# Fitting a nanobody to a helical surface of a TerB family protein

The nanobody covers a helical surface on a TerB family tellurite resistance protein from Bacteroidota, where hydrophobic side chains and small glycines lie among charged residues.

Target sequence, possibly a single domain: MERRDYILDEIRKFGQMVLGLMGKLQRLKENALYHTAYSMADQEFESEAGFSLRMLSEMDRENLEAFLRNHPELSVENLELLADLMIEISDDPGCNQKNFLSVARILIEMATERDKTWSAERIGKLAFIEGKQLAV

Starting nanobody: EVQLVESGGGLVQPGGSLRLSCVGSGRLSDFYTIGWYRQAPGQEPEFLARIYSWGLTVYADSVKGRFTISRDLAKSTVYLQMDYLKPEDTAVYYCNANPYLSVEEAWGQGTQVTVSS

Predicted starting complex, target first:
Amino acid sequence: MERRDYILDEIRKFGQMVLGLMGKLQRLKENALYHTAYSMADQEFESEAGFSLRMLSEMDRENLEAFLRNHPELSVENLELLADLMIEISDDPGCNQKNFLSVARILIEMATERDKTWSAERIGKLAFIEGKQLAV
Amino acid sequence: EVQLVESGGGLVQPGGSLRLSCVGSGRLSDFYTIGWYRQAPGQEPEFLARIYSWGLTVYADSVKGRFTISRDLAKSTVYLQMDYLKPEDTAVYYCNANPYLSVEEAWGQGTQVTVSS
């Protein structure tokens, strides 16, 4: 079994975990269970990923870059998924919205730097983040 | 298994409008993204618009300003409002969805839109 096959499996598992959390989050929010939804997402993410979203929210760009070098499961695709999750959780009154949105922006920018590709999705996400930051 | 059904296609004159609908077999909250593509005979499928579960909408440059994607969560329906239609918009229009809990995209069977005088 090649080392690359193991890494690809870890990438897939991480992405599936984040998508699953986002689906559970949306289902709970539809039932007006907002506090439960955000608490569940925060706790389950840390349990599955081995690190907390709050830890990420306190990192600057340099610390995020160092963190990513030690987490090969954070592929370009997973950086964008993680950014999407952080954008959604940034609406939790119990989190530092400014910090969550700042990290989400950096993650999308790093994904773009890694694959050298602009996309309508990334441009739209960055504009969405900017709009939320200005509304505060 | 996710099933998608498109409707609202038909014949329309240039400059006219149509609204396409896409109804899923599940709840819209089961999908990370829902979007629209079209394909004319002998051409590659063309992305048109996408809506994310958390509200972001994205459009292809070719339709931005003329087409609007929206959704009605209560009816489990996603819409594509198409204004200022041109003969070049003639194609089969497909709804596409990416569920949270599936590795495969789901596609509808398509609805024909024909723009002709």

Numbering runs sequentially along each chain and follows no antibody scheme. All structures and binding effects here are computed estimates that experiments would have to confirm. Each variant alters the running best, initially the starting nanobody, in its binding loops, CDR1 to CDR3. Mutated residues always belong to the nanobody, and their partners to the target.

## Variant 1

Here tyrosine 100 to phenylalanine is examined. This CDR3 tyrosine rests against target Leu19, Met22, Gly23 and Gln26.

Predicted binding is diminished. No reliable binding geometry emerges, and since the hydroxyl had no identified hydrogen bond, the contacts do not explain the loss.

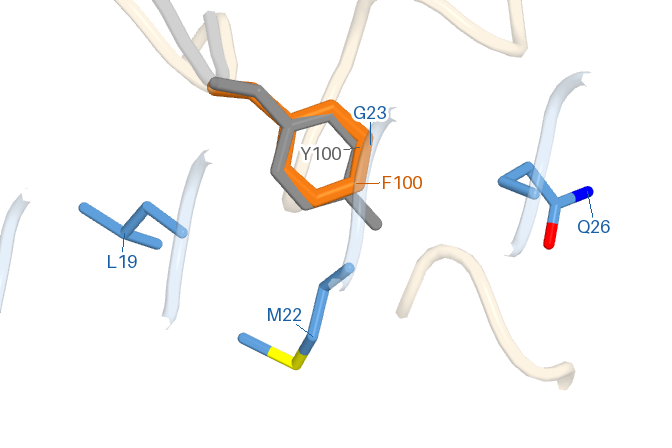
Tyrosine 100 to phenylalanine beside Leu19, Met22, Gly23 and Gln26, with the old side chain gray, the new one orange and target residues blue. Dashes in these pictures mark polar contacts in a single prediction; a bond that most other predictions lack is treated as absent in the text.

## Variant 2

CDR1 receives serine 29 to arginine and tyrosine 32 to tryptophan. Ser29 hydrogen-bonds to target Glu30, while Tyr32 lies against Leu19, Met22, Leu81 and Asp84 and hydrogen-bonds to the last.

The modelled interface binds far worse, and its arrangement is uncertain. Both replacements are larger and may crowd the site, but their effects cannot be separated.

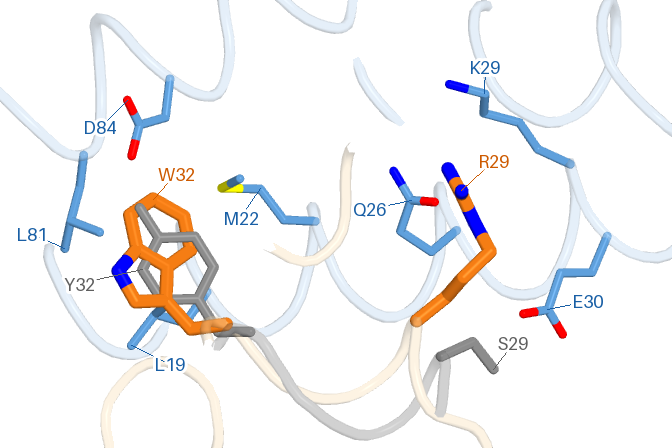
Serine 29 to arginine and tyrosine 32 to tryptophan, overlaid on the earlier pose near target Leu19, Met22, Glu30 and Asp84.

## Variant 3

Tyrosine 52 to leucine accompanies tyrosine 100 to phenylalanine. Tyr52, in CDR2, leans on target Glu121 and Lys125, and Tyr100 covers Leu19, Met22, Gly23 and Gln26.

Predicted affinity is far lower than for the running best, with no dependable placement. The drop exceeds that from Phe100 alone, suggesting that leucine poorly replaces a broad ring against these long, charged side chains.

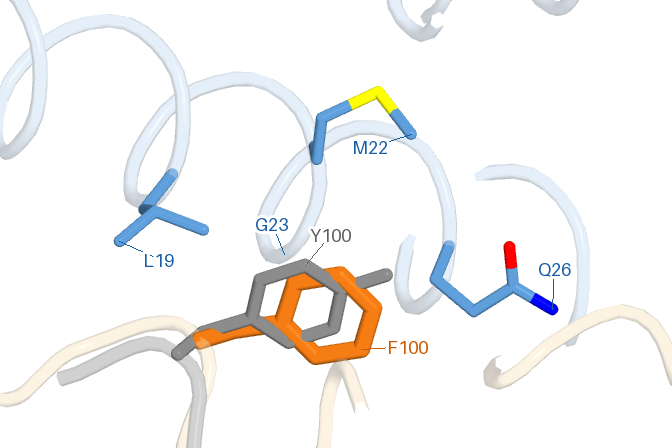
Tyrosine 100 to phenylalanine in this variant, with target Leu19, Met22, Gly23 and Gln26.

## Variant 4

Tryptophan 54 to arginine and leucine 56 to alanine are examined together in CDR2. Trp54 contacts target Asp84, Ile87, Glu88, Lys125 and Phe128, while Leu56 meets Gly124, Lys125 and Phe128.

Computed binding is greatly diminished, and the complex is poorly defined. Together the mutations plausibly strip hydrophobic cover from Phe128.

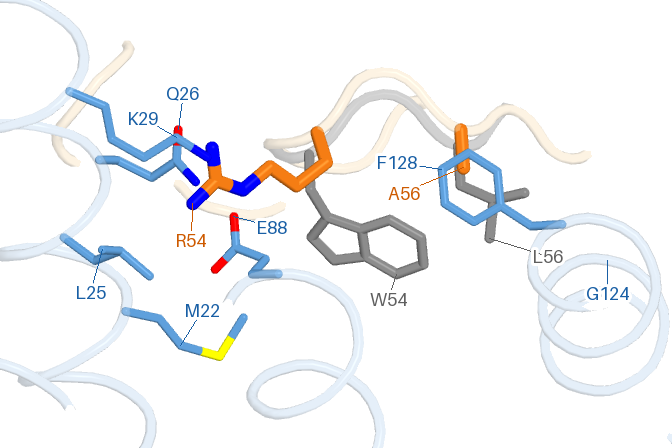
Tryptophan 54 to arginine and leucine 56 to alanine, overlaid on the earlier pose near target Glu88, Gly124 and Phe128.

## Variant 5

The mutation tyrosine 100 to glutamine replaces the ring lying over target Leu19, Met22, Gly23 and Gln26.

This interface is predicted to bind far worse, with no trustworthy geometry. A flexible, polar amide is probably a poor cover for this largely nonpolar patch.

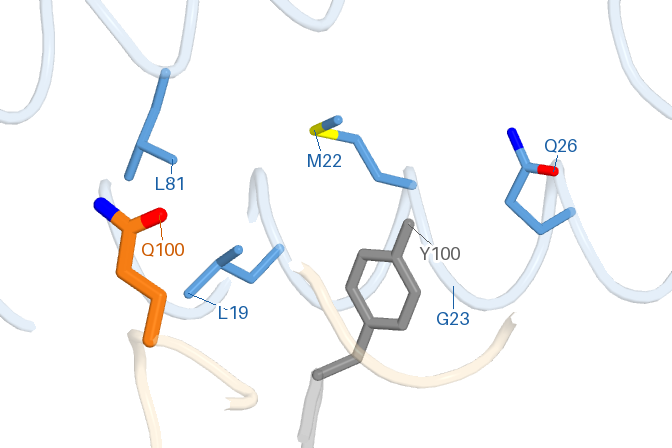
Tyrosine 100 to glutamine, overlaid on the earlier pose beside target Leu19, Met22, Gly23 and Gln26.

## Variant 6

Next comes tryptophan 54 to tyrosine. The tryptophan spans target Asp84, Ile87, Glu88, Lys125 and Phe128.

Predicted affinity is higher, and this variant becomes the running best. Tyr54 keeps contact with Asp84, Ile87 and Phe128 and adds a hydrogen bond to Asp84. Its ring appears to suit the hydrophobic residues while its hydroxyl serves the neighboring acid.

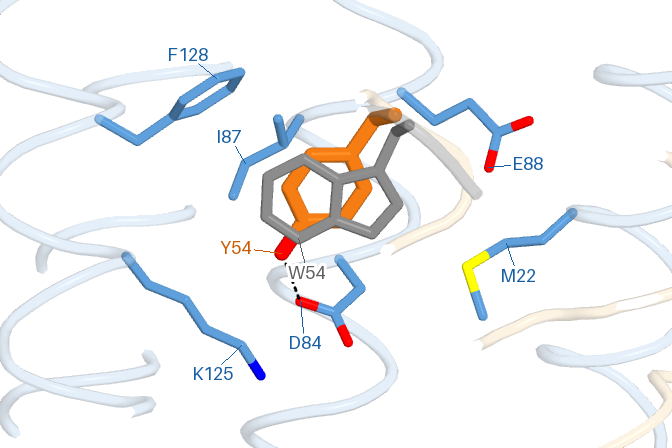
Tryptophan 54 to tyrosine among target Asp84, Ile87, Glu88, Lys125 and Phe128.

## Variant 7

Here serine 53 to proline joins tyrosine 100 to phenylalanine. Ser53, in CDR2, only grazes target Gln26 and Glu88, while Tyr100 now contacts Leu19, Met22 and Gly23.

Modelled binding is sharply diminished, leaving the nanobody's position unclear. Proline restricts the backbone and might distort the loop carrying Tyr54, although Phe100 may also contribute.

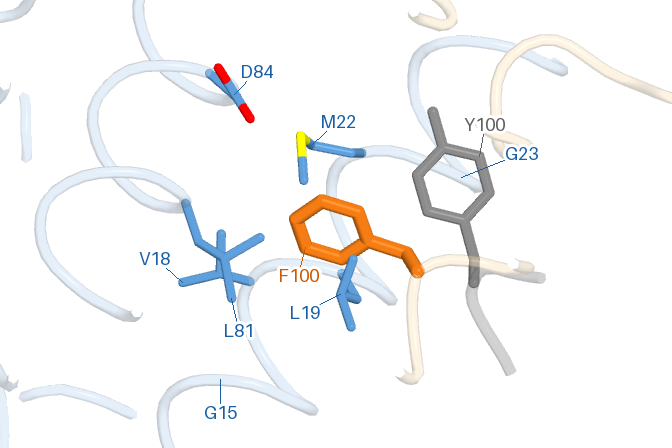
Tyrosine 100 to phenylalanine, overlaid on the earlier pose near target Leu19, Met22 and Gly23.

## Variant 8

Tyrosine 52 to arginine changes the residue resting on target Glu121 and Lys125.

The interface is expected to bind far worse, and no convincing arrangement is found. Arginine could in principle pair with Glu121, but it loses the ring and brings positive charge near Lys125 and the nanobody's own Arg50, which already forms a salt bridge with that glutamate.

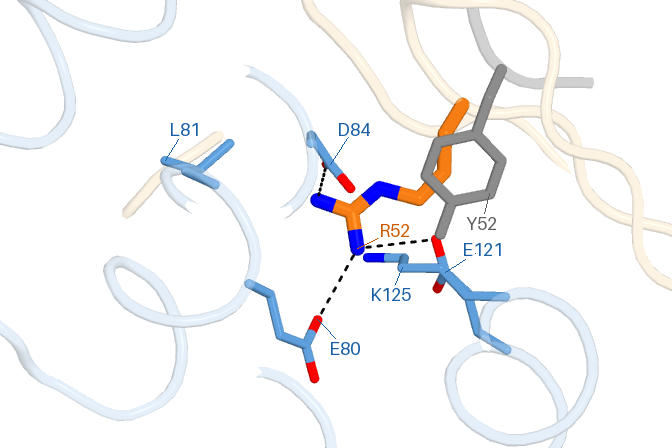
Tyrosine 52 to arginine near target Asp84, Glu121 and Lys125.

## Variant 9

With tyrosine 100 to methionine, a flexible chain replaces the ring over target Leu19, Met22 and Gly23.

Predicted affinity is lower than for the running best. Met100 reaches Met22, Gly23 and Gln26 but leaves Leu19. Hydrophobic character alone seems insufficient, and a flat ring may span the patch better.

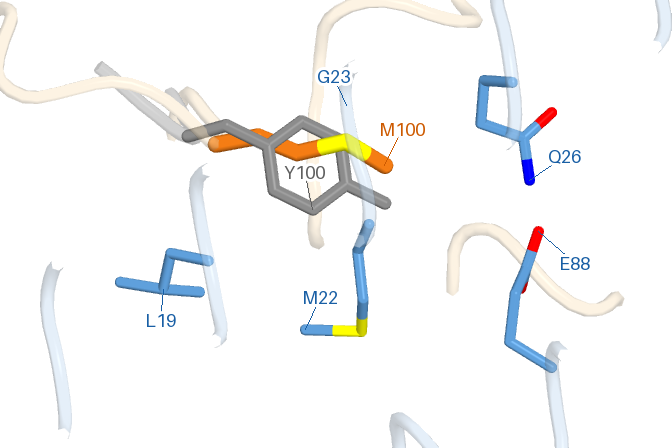
Tyrosine 100 to methionine beside target Leu19, Met22, Gly23 and Gln26.

## Variant 10

Tyrosine 32 to arginine is examined with serine 53 to leucine. Tyr32 touches target Leu19, Met22 and Leu81 and hydrogen-bonds to Asp84, while Ser53 skims Gln26 and Glu88.

Computed binding is greatly diminished, and the docking is uncertain. Charge among hydrophobic residues or extra bulk at position 53 could be responsible.

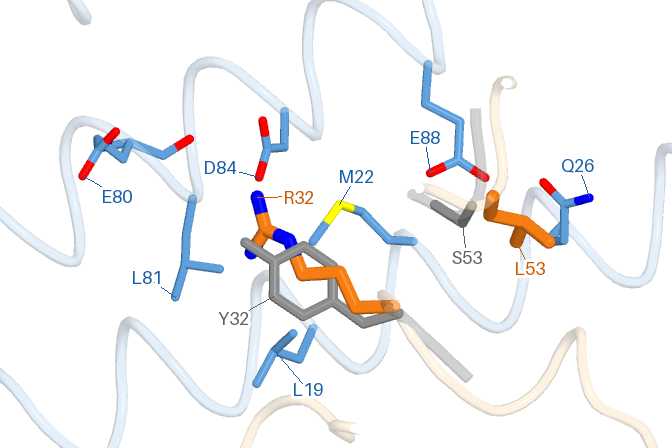
Tyrosine 32 to arginine and serine 53 to leucine, overlaid on the earlier pose near target Leu19, Met22, Leu81, Asp84 and Glu88.

## Variant 11

Tyrosine 54 to glutamine replaces the side chain that hydrogen-bonds to target Asp84 and lies against Ile87 and Phe128.

The modelled interface binds far worse and has no well-defined geometry. Glutamine can also donate hydrogen bonds, so the missing aromatic surface is the likelier cause.

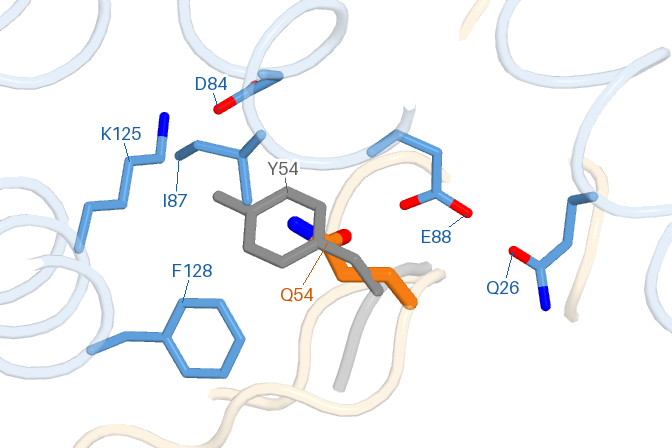
Tyrosine 54 to glutamine near target Asp84, Ile87 and Phe128.

## Variant 12

Tyrosine 32 to phenylalanine removes the hydroxyl bonded to target Asp84, on a ring that also meets Leu19, Met22 and Leu81.

Predicted affinity is higher, making this the running best. Phe32 retains all those neighbors without the hydrogen bond. Burying a hydroxyl costs it its interactions with water, and this bond may not have repaid the cost, perhaps because Tyr54 also serves Asp84.

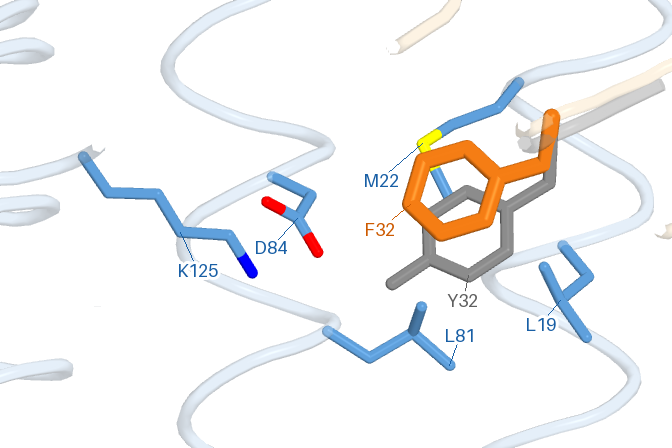
Tyrosine 32 to phenylalanine among target Leu19, Met22, Leu81 and Asp84.

## Variant 13

Here asparagine 98 to lysine and leucine 101 to phenylalanine are examined in CDR3. Asn98 has no persistent partner, and Leu101 only brushes target Gly20.

Predicted binding is enhanced, and both mutations are carried forward. Lys98 reaches Leu19, and Phe101 lies over target Gly20, Gly23 and Arg27. Nanobody Ser53 also gains a hydrogen bond to Glu88. Glycines leave room for a ring to approach a helix closely, which may help, but neither mutation is tested alone.

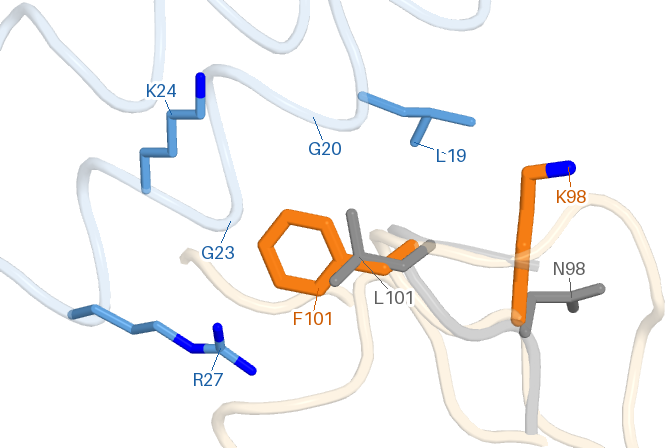
Asparagine 98 to lysine and leucine 101 to phenylalanine beside target Leu19, Gly20, Gly23 and Arg27.

## Variant 14

Tyrosine 54 to glutamate alters the residue that bonds to target Asp84 and contacts Ile87 and Phe128.

The interface is computed to bind far worse. Glu54 makes no lasting contact, probably because it lacks the ring and is repelled by target Asp84 and Glu88. Nanobody Val103 picks up target Gly15, but nanobody Arg27 and Ser29 lose target Glu30, and Ser53 loses its bond to Glu88.

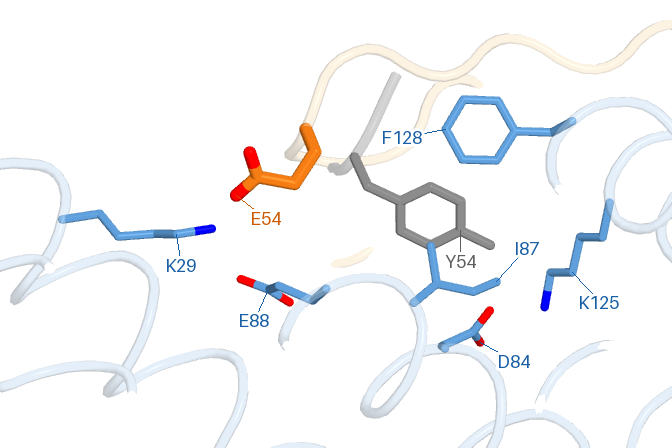
Tyrosine 54 to glutamate near target Asp84, Ile87, Glu88 and Phe128.

## Variant 15

Valine 58 to isoleucine is combined with tyrosine 100 to phenylalanine. Val58, in CDR2, touches target Ala120 and Glu121, and Tyr100 covers Leu19, Met22, Gly23 and Gln26.

Predicted affinity is higher, and both mutations enter the running best. Ile58 meets Glu121 and Gly124, while Phe100 keeps the tyrosine's neighbors. Nanobody Tyr52 gains a hydrogen bond to Glu121, Ser53 trades its Glu88 bond for contact with Gln26, and Lys98 leaves Leu19. Phe100 alone was unfavorable in the starting design, so the gain may reflect Ile58, the intervening mutations or their combination with the new ring.

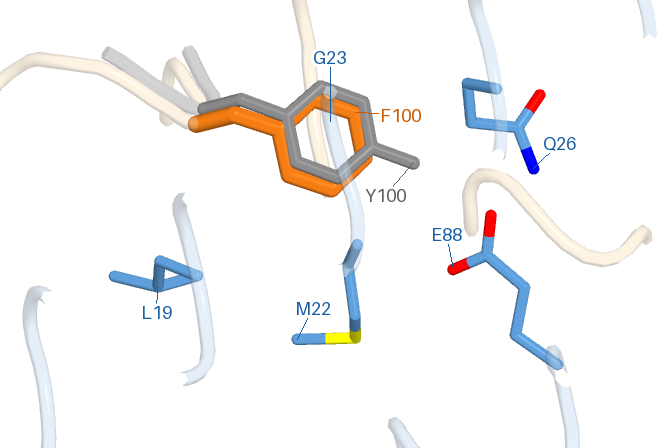
Tyrosine 100 to phenylalanine with target Leu19, Met22, Gly23 and Gln26.

## Variant 16

Here threonine 33 to serine in CDR1 is examined with glutamate 104 to aspartate in CDR3. Neither original residue consistently touches the target.

Predicted binding is essentially unaffected, so the running best stands. Ser33 remains unengaged, while Asp104 forms a salt bridge with target Arg12. Nanobody Phe47 gains Ala120 and Glu121, and Val103 gains Gly15. However, nanobody Arg27 and Ser29 lose target Glu30, and Phe32 loses Leu81, so gains and losses appear to cancel.

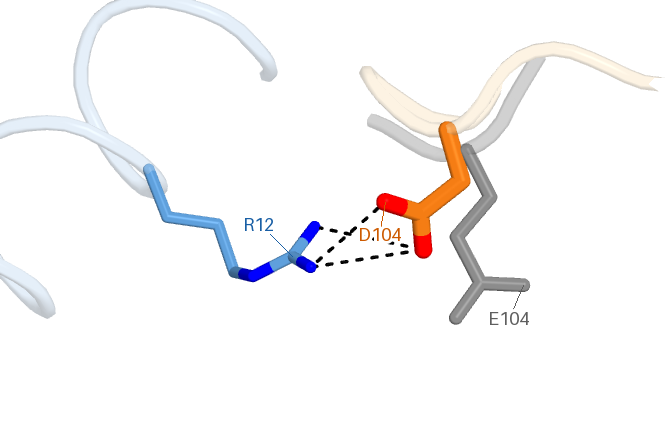
Glutamate 104 to aspartate beside target Arg12, with the previous nanobody overlaid on the new pose.

## The resulting design and what the target favors

The best design is variant 15, carrying Phe32, Tyr54, Ile58, Lys98, Phe100 and Phe101. Its interface is modelled with confidence, and it is predicted to bind far better than the starting nanobody.

Final sequence: EVQLVESGGGLVQPGGSLRLSCVGSGRLSDFFTIGWYRQAPGQEPEFLARIYSYGLTIYADSVKGRFTISRDLAKSTVYLQMDYLKPEDTAVYYCNAKPFFSVEEAWGQGTQVTVSS

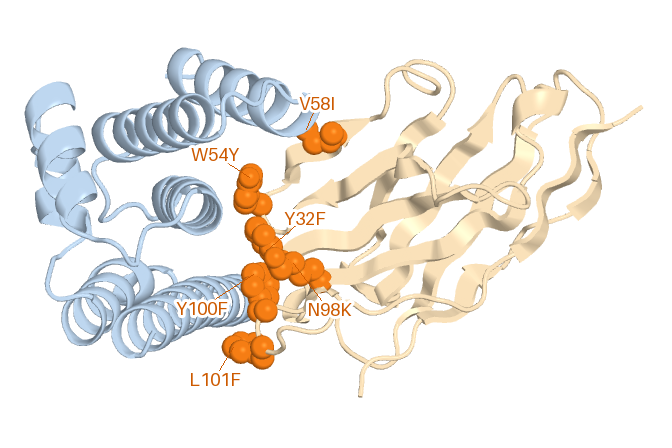
The final complex, with the target pale blue, the nanobody pale orange and side chains that differ from the start as orange spheres.

The predictions favor aromatic rings across the target's nonpolar patches. Phenylalanine suits nanobody position 32, against Leu19, Met22 and Leu81. Position 100 favors a ring over Met22 and Gly23, with the choice of tyrosine or phenylalanine depending on context, and Phe101 extends this cover to Gly20.

In CDR2, the favored residues are tyrosines that combine packing with hydrogen bonding: Tyr54 against target Ile87, Phe128 and Asp84, and Tyr52 against Lys125 and Glu121. Nanobody Leu56 and Ile58 add aliphatic cover around target Gly124.

Complementary polar pairs complete the modelled interface. Nanobody Arg50 pairs with target Glu121, nanobody Arg27 and Ser29 with target Glu30, and nanobody Asp30 with target Arg27.

The predictions argue against replacing the rings at positions 52, 54 and 100 with flexible or charged side chains, including an acid facing target Asp84 and Glu88. Tryptophan or arginine at 32 and proline or leucine at 53 also warrant caution, though these appear only in paired mutations. An added salt bridge or hydrogen bond does not by itself promise better predicted binding.